Scientist: The target is Thiol-disulfide isomerase and thioredoxins/Thiol-disulfide oxidoreductase resA, from Gammaproteobacteria.

Target sequence: MIRNRNWLATIALTFAAATCCIGLSGNALAKSAGGAAKDFTLKANNGKNVRLSDLRGQVVMLNFWASWCGPCRQEMPLLDALYKKYSPAGFTLLGVNVEADPKEADALLKELPVSFPVLYDTTSKVSEAYKVDAMPSSVLIDCDGKVSYIHKGYKPGDEKEYKKRVKELIRSCSM

Starting minibinder: DDEELRRLYEMLKNEVLYPDPKETPQERRLRQAYILDQILAYRVRKGKITEEKAEARREAFRAQ

In silico complex, binder last:
């Protein structure tokens, strides 16, 4: 009996080792997870203040972007589609603009309107607190206000990972 | 004669030497990181460096 259990464990370890090479991304996720999201209040493009901690109970994505960032522009329609699809299920997306002067950001939003709130981090205090070091950067926060996932940059197709993780967190929050 | 690479290095040099005085230090760092990433992505596409080496250079810049 013990020998049979050891044999089954050995087979499982062999498959786990092959998955382990792929699972390096999962280890990076675990390293990124568990930190409390730093609270903040920023003015939104509708003129009202938005405080992150007021969104407890929802899954929140922060998307740090700038008007001078080409990949940020590429992903905006895809982020808007993600927001429209999952907002009824308890998902909020906040487009956090990192520019000290929001003039060019506002011009871009007239050409490329989005349904999600855009927040202005004109002092850079929020992007500093989140240690944003790539453009764009997306931070996914669970319904308990804990950072679950950080995505640096954007390449076409990355939005499939966003969708997968948003769905997983929404499901987790329903449990 | 790589006009795109020359253009990208000129953009990075200008951001370092002649930053917009309206930028915060954080916005300046983000813009520099963005231009560096464009340079590294171009060099990877041209086969001049590996993706592994490009990522190491991104991390070195972030650590500054």
């Amino acid at each position: 009996m013990i020998r049979n259990r050891n044999w089954l464990a050995t087979i499982a370890l062999t498959f786990a080792a092959a998955t382990c090479c792929i699972g390096l991304s999962g280890n990076a996720l675990a390293k990124s997870a568990g930190g409390a999201a730093k609270d903040f209040t920023l003015k939104a493009n509708n003129g009202k203040n938005v405080r992150l901690s007021d969104l407890r109970g929802q899954v929140v994505m922060l998307n740090f972007w700038a008007s001078w960032c080409g990949p940020c522009r590429q992903e905006m329609p895809l982020l808007d589609a993600l927001y429209k699809k999952y907002s009824p299920a308890g998902f909020t997306l906040l487009g956090v603009n990192v520019e000290a002067d929001p003039k060019e950001a506002d011009a871009l939003l007239k050409e490329l309107p989005v349904s999600f709130p855009v927040l202005y981090d004109t002092t850079s205090k929020v992007s500093e607190a989140y240690k944003v070091d790539a453009m764009p950067s997306s931070v996914l926060i669970d319904c308990d206000g804990k950072v679950s996932y950080i995505h640096k940059g954007y390449k076409p197709g990355d939005e499939k990972e966003y969708k997968k993780r948003v769905k997983e967190l929404i499901r987790s929050c329903s449990m | 004669d790589d006009e795109e690479l020359r253009r990208l290095y000129e953009m990075l040099k200008n951001e370092v030497l002649y930053p917009d005085p309206k930028e915060t230090p954080q916005e300046r760092r983000l813009r520099q990181a963005y231009i560096l990433d464009q340079i590294l992505a171009y060099r990877v596409r041209k086969g001049k460096i590996t993706e592994e080496k490009a990522e190491a250079r991104r991390e070195a810049f972030r650590a500054q």

Colleague: Every structure and every verdict on binding here comes from prediction, not measurement.

Scientist: What does R62K do, in the binder's third helix?

Colleague: It is predicted to be neutral, so the starting design remains the incumbent. Both side chains rest against target D133 and sit near the like charge of target K152. Lysine adds a salt bridge to D133, with no apparent advantage.

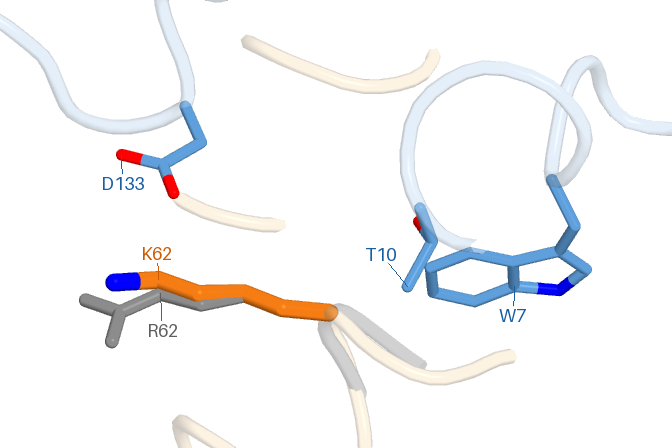
R62K near target W7, T10 and D133, with the old binder laid onto the new pose, the old side chain gray, the new one orange and target residues blue. Each close-up shows one of several predicted models, with close polar atoms joined by dashes; only those that persist from model to model count as bonds in the text.

Scientist: And E27Y, in the second helix?

Colleague: That is predicted to be beneficial and becomes the incumbent. Glutamate hydrogen-bonds to target W68 and the A100 backbone, but lies against the negative E99. Tyrosine keeps the W68 bond and packs against target W68, V98 and E99. The pose shifts, and binder K22 loses its salt bridge to target D101. Broader packing and less repulsion may outweigh that loss in this background.

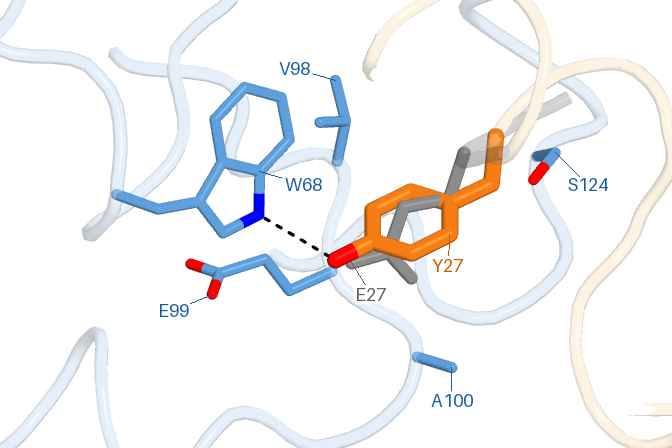
E27Y with target W68, V98, E99, A100 and S124.

Scientist: What about A41E, further along that helix?

Colleague: The prediction is beneficial, and the mutation is carried forward. Alanine has no stable contact, whereas glutamate just reaches target K155 in a shifted pose. Attraction between opposite charges could help, though so faint a contact is a thin explanation.

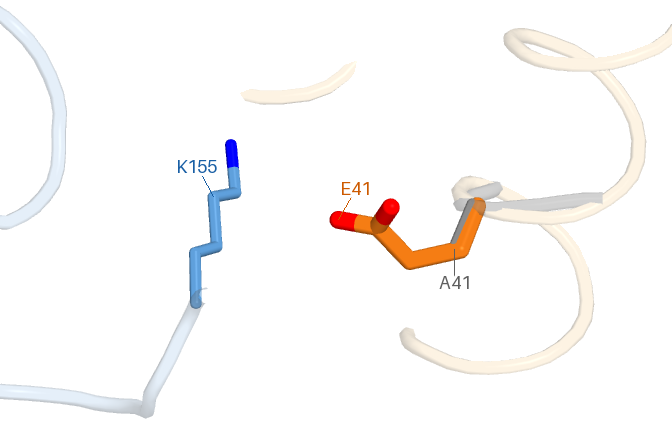
A41E near target K155, with the old binder laid onto the new pose.

Scientist: What happens with the reversal Y27E?

Colleague: It is predicted to be deleterious, so tyrosine stays. The pose moves, restoring the bond to the target's A100 backbone and the bridge from binder K22 to target D101. However, a negative charge is back beside target E99, packing against target W68 and V98 is lost, and binder Q26 no longer rests on target S127.

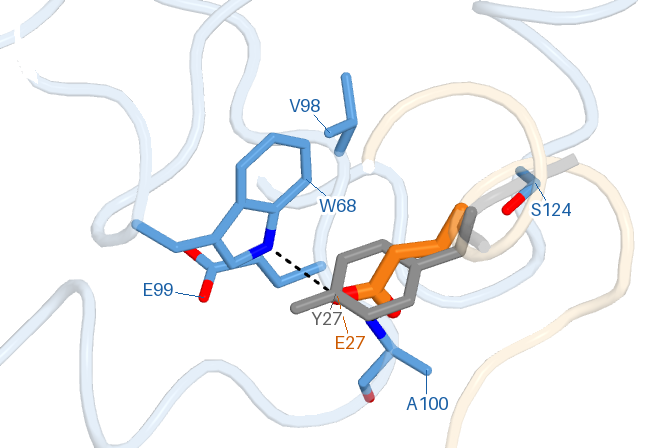
Y27E with target W68, V98, E99, A100 and S124.

Scientist: How does E51I fare, in the third helix?

Colleague: This variant is predicted to be deleterious and is set aside. In the incumbent, binder E51 forms a salt bridge with target K155. Isoleucine has no charge to offer and finds no lasting contact, so the missing bridge is the likely cost.

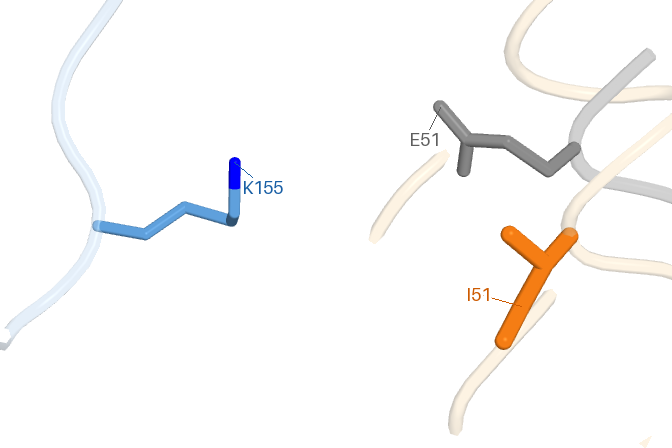
E51I with target K155.

Scientist: Suppose K13F, L30F and A56L come together, one in each helix.

Colleague: They are predicted to be strongly deleterious, and none is kept. In the incumbent, K13 lies against target W7, A56 grazes target A18, and L30 nestles among target V98, V132, D133 and M135. The variant cannot be placed reliably on the target. Phenylalanine may be too bulky for the leucine's site, but the three effects cannot be separated.

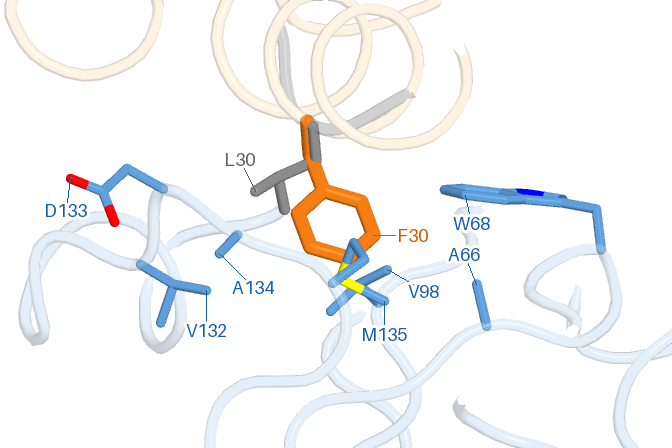
L30F among target A66, W68, V98, V132, D133, A134 and M135, with the variant laid onto the earlier design's pose.

Scientist: What of R57L, in the third helix?

Colleague: It is predicted to be beneficial, giving a new incumbent. Arginine only brushes target F15, and leucine makes no consistent contact. The pose shifts, but the contacts do not explain the gain.

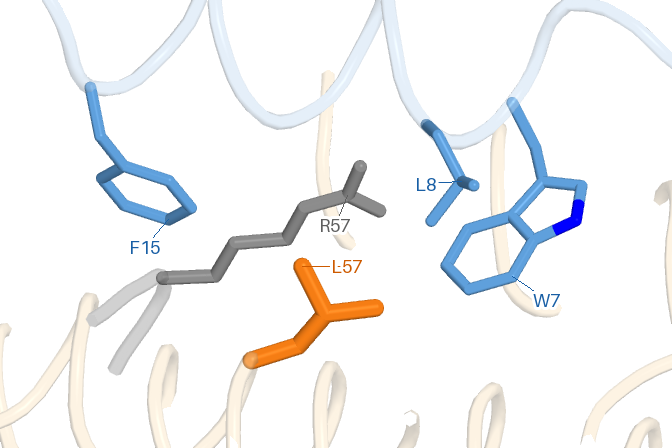
R57L with target W7, L8 and F15.

Scientist: And the same exchange in the second helix, R43L?

Colleague: Here the predicted effect is neutral, so R43 stays. Although the pose moves, neither side chain holds a contact with the target.

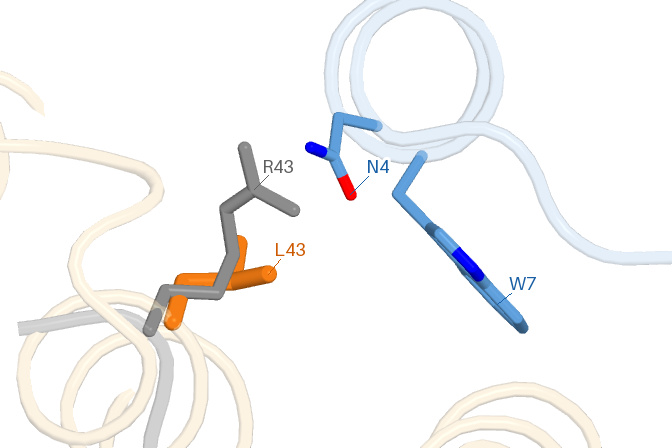
R43L with target N4 and W7.

Scientist: What do L30K, L40F and E51D do together?

Colleague: The combination is predicted to be severely deleterious and is dropped, with no trustworthy pose to inspect. Lysine would bring a charge into the largely nonpolar site of binder L30, and the shorter aspartate might strain the bridge to target K155. Binder L40, in the second helix, has no regular contact to lose. No single mutation can be assigned the blame.

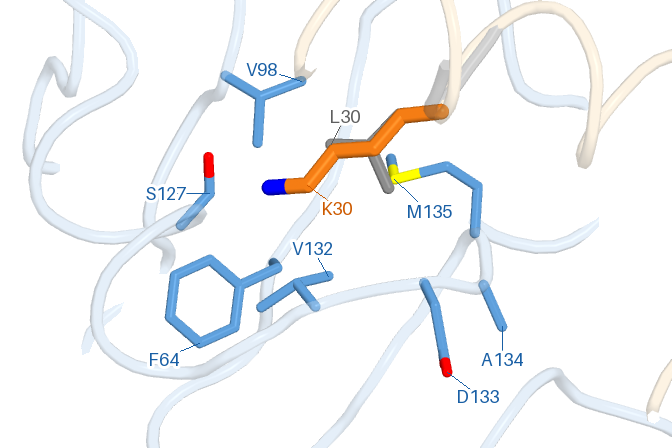
L30K among target F64, V98, S127, V132, D133, A134 and M135, with the variant laid onto the earlier design's pose.

Scientist: How about L5G and Y9R in the first helix, along with Y27E?

Colleague: The set is predicted to be beneficial, and all three enter the incumbent. Position 5 has no stable contact either way. Binder Y9 only skims target W7 and I11, while R9 packs against W7, and arginine often pairs well with an aromatic ring. In the shifted pose, E27 packs against target W68 and E99 and hydrogen-bonds to W68 and the A100 backbone. Binder K22 regains its bridge to target D101, while binder Y34 loses contact with target M135.

Scientist: How does that square with Y27E alone?

Colleague: The like charge of target E99 is still close. The accompanying mutations may outweigh that cost, or the new background may accommodate glutamate better, since it now keeps the packing against W68. This variant cannot distinguish the two.

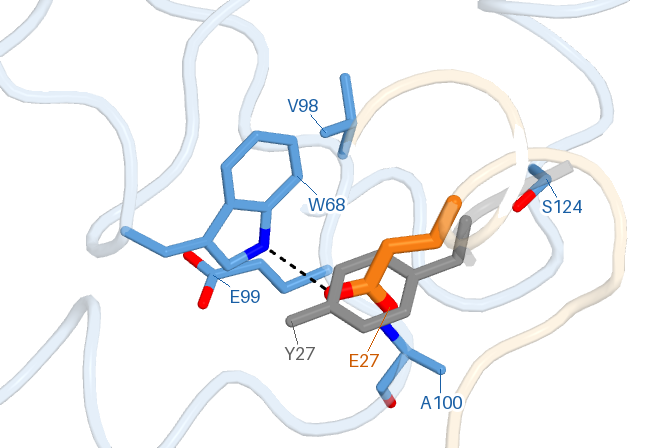
Y27E with target W68, V98, E99, A100 and S124.

Scientist: What does R31W do, in the second helix?

Colleague: It is predicted to be strongly deleterious, so arginine is retained. Binder R31 lies against target W68, and with tryptophan there is no dependable pose. A flexible, positive side chain may suit that ring in a way a rigid, bulky one cannot.

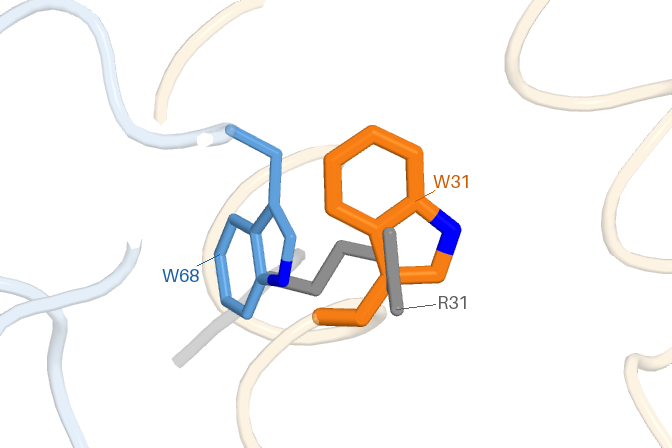
R31W with target W68.

Scientist: And R9A, L12F and L30V as one variant?

Colleague: Together they are predicted to be deleterious, and the incumbent stands. Alanine gives up target W7, while F12, in the first helix, meets target I11 and F15 as leucine does. Valine keeps target V132 and M135 but no longer reaches V98 or D133. Elsewhere, binder Y34 gains target M135, and binder Q26 loses a hydrogen bond to target S127. Reduced packing at positions 9 and 30 could contribute, but neither is isolated.

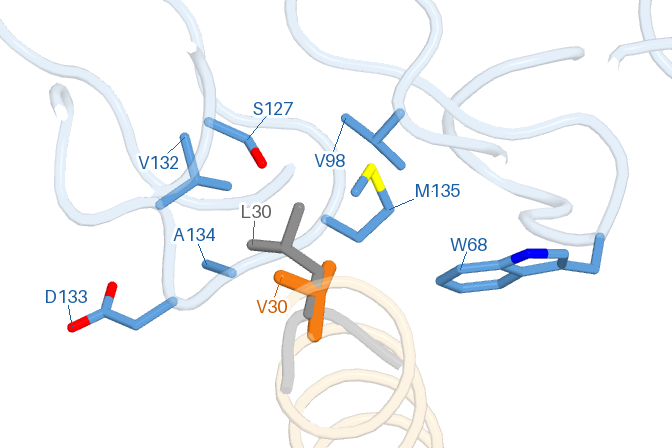
L30V with target W68, V98, S127, V132, D133, A134 and M135.

Scientist: What about R62T, near the binder's end?

Colleague: The prediction is neutral, and R62 stays. In this incumbent, arginine forms a salt bridge with target D133 while lying near the positive target K152. Threonine still packs against D133 but sheds both the attraction and the repulsion, which may cancel. Binder Q64 also picks up a contact with target A16.

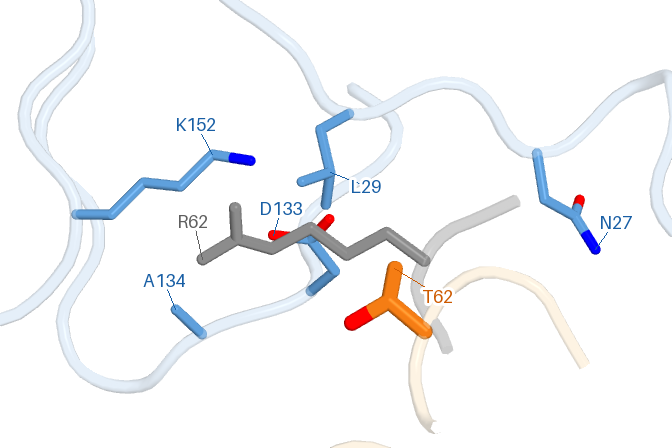
R62T with target N27, L29, D133, A134 and K152.

Scientist: How does L30E fare by itself?

Colleague: It is predicted to be severely deleterious and is discarded. No convincing pose emerges. This mutation isolates position 30, and the likely reason is that a carboxylate is costly to bury among target V98, V132 and M135, especially beside the negative D133.

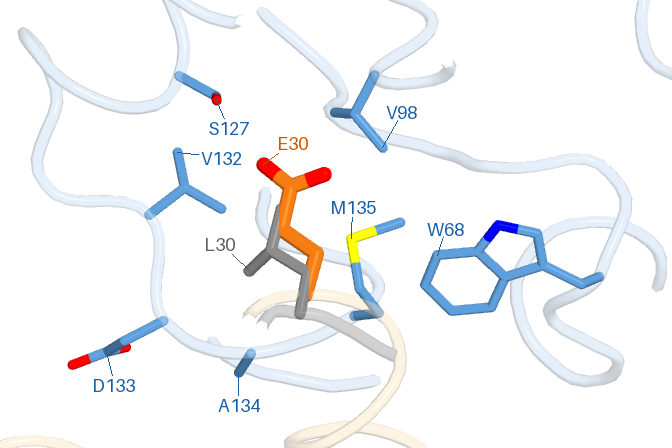
L30E among target W68, V98, S127, V132, D133, A134 and M135, with the variant laid onto the earlier design's pose.

Scientist: Take E27Q, L30A and E41D, all in the second helix.

Colleague: That variant is predicted to be strongly deleterious and goes no further. Glutamine leaves target W68, bonding to the backbones of V98 and T122 and resting against A100 and S124. Alanine only grazes target W68 and M135, and binder Q26 loses its bond to target S127. A salt bridge from D41 to target K155 and contact between binder Y34 and target M135 do not compensate. Losing the leucine's packing is a plausible cause, though the other mutations may share responsibility.

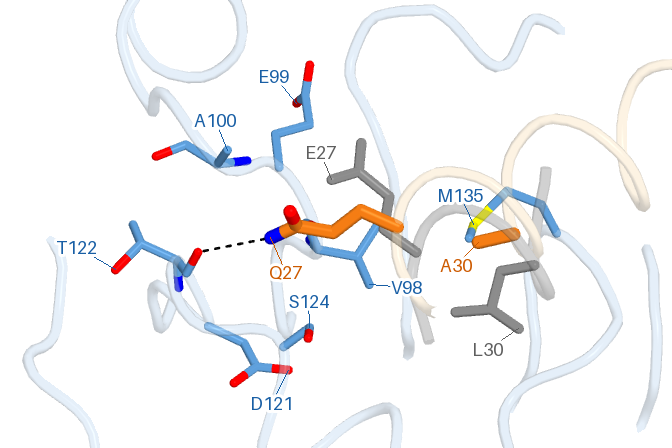
E27Q and L30A with target V98, E99, A100, D121, T122, S124 and M135.

Scientist: What does K48E do, in the loop before the third helix?

Colleague: The charge reversal is predicted to be neutral and is not adopted. Neither residue engages the target in a sustained way.

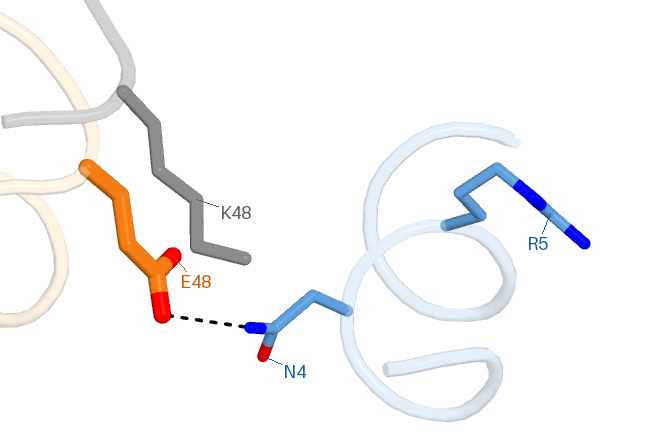
K48E with target N4 and R5.

Scientist: And D1S, at the binder's amino terminus?

Colleague: It too is predicted to be neutral, leaving the incumbent unchanged. Aspartate has no steady partner on the target, and serine gains none.

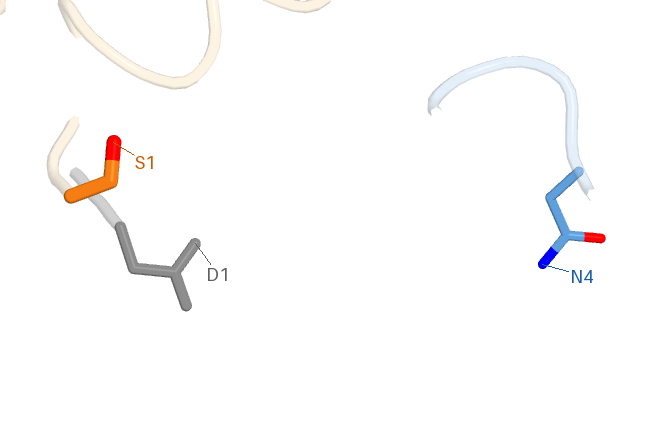
D1S with target N4.

Scientist: What about a nonpolar residue in the loop, K48L?

Colleague: Neutral is again the prediction, so lysine remains. Leucine makes no lasting contact either, which suggests this position is fairly indifferent to charge.

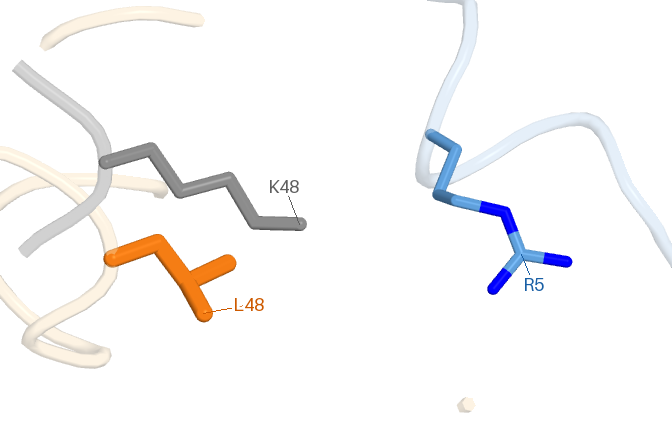
K48L with target R5.

Scientist: How does Q26F do, early in the second helix?

Colleague: It is predicted to be neutral, and Q26 is kept. Glutamine packs against target S124 and E128 and hydrogen-bonds to S127 and the V132 backbone. Phenylalanine packs against all of these without the bonds. As the pose shifts, binder L30 gains target A134 and binder Y34 gains target M135. The added packing may roughly repay the lost hydrogen bonds.

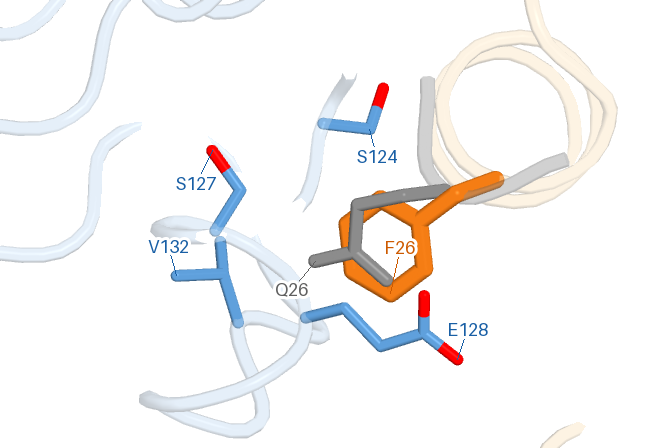
Q26F with target S124, S127, E128 and V132.

Scientist: Which design ranks best overall?

Colleague: The one carrying L5G, Y9R, A41E and R57L, with position 27 back at glutamate. It is predicted to be far better than the start, and its interface is modelled with confidence.

Its sequence: DDEEGRRLREMLKNEVLYPDPKETPQERRLRQAYILDQILEYRVRKGKITEEKAEALREAFRAQ

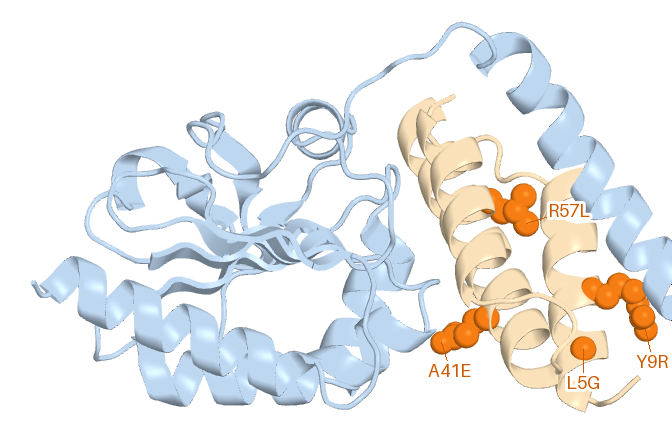
The whole final complex, with the target pale blue, the binder pale orange and side chains that differ from the start as orange spheres.

Scientist: So what does this target want from a binder?

Colleague: The predictions favor an interface built on the binder's second helix. Leucine at 30 fits among target V98, V132, D133 and M135, and arginine at 31 lies against target W68. Binder Y34, never varied, covers target W68, C69 and P71 and bonds to the G70 backbone. At 27, tyrosine and glutamate both hydrogen-bond to W68. Tyrosine is preferred in direct comparison, although the best design has glutamate. Position 26 accepts either glutamine's hydrogen bonds or phenylalanine's packing.

Around that core, the predictions favor glutamates at 41 and 51, near target K155. The best design also sets R9 against target W7 and L12 against target I11 and F15, though neither is tested alone. Leucine is favored over arginine at 57 for unclear reasons, while positions 1, 43, 48 and 62 tolerate the mutations tried.

They argue against glutamate at 30, tryptophan at 31 and isoleucine at 51. Every variant that replaces binder L30, whether with a larger, smaller or charged residue, is predicted to be deleterious, although only glutamate is tested by itself.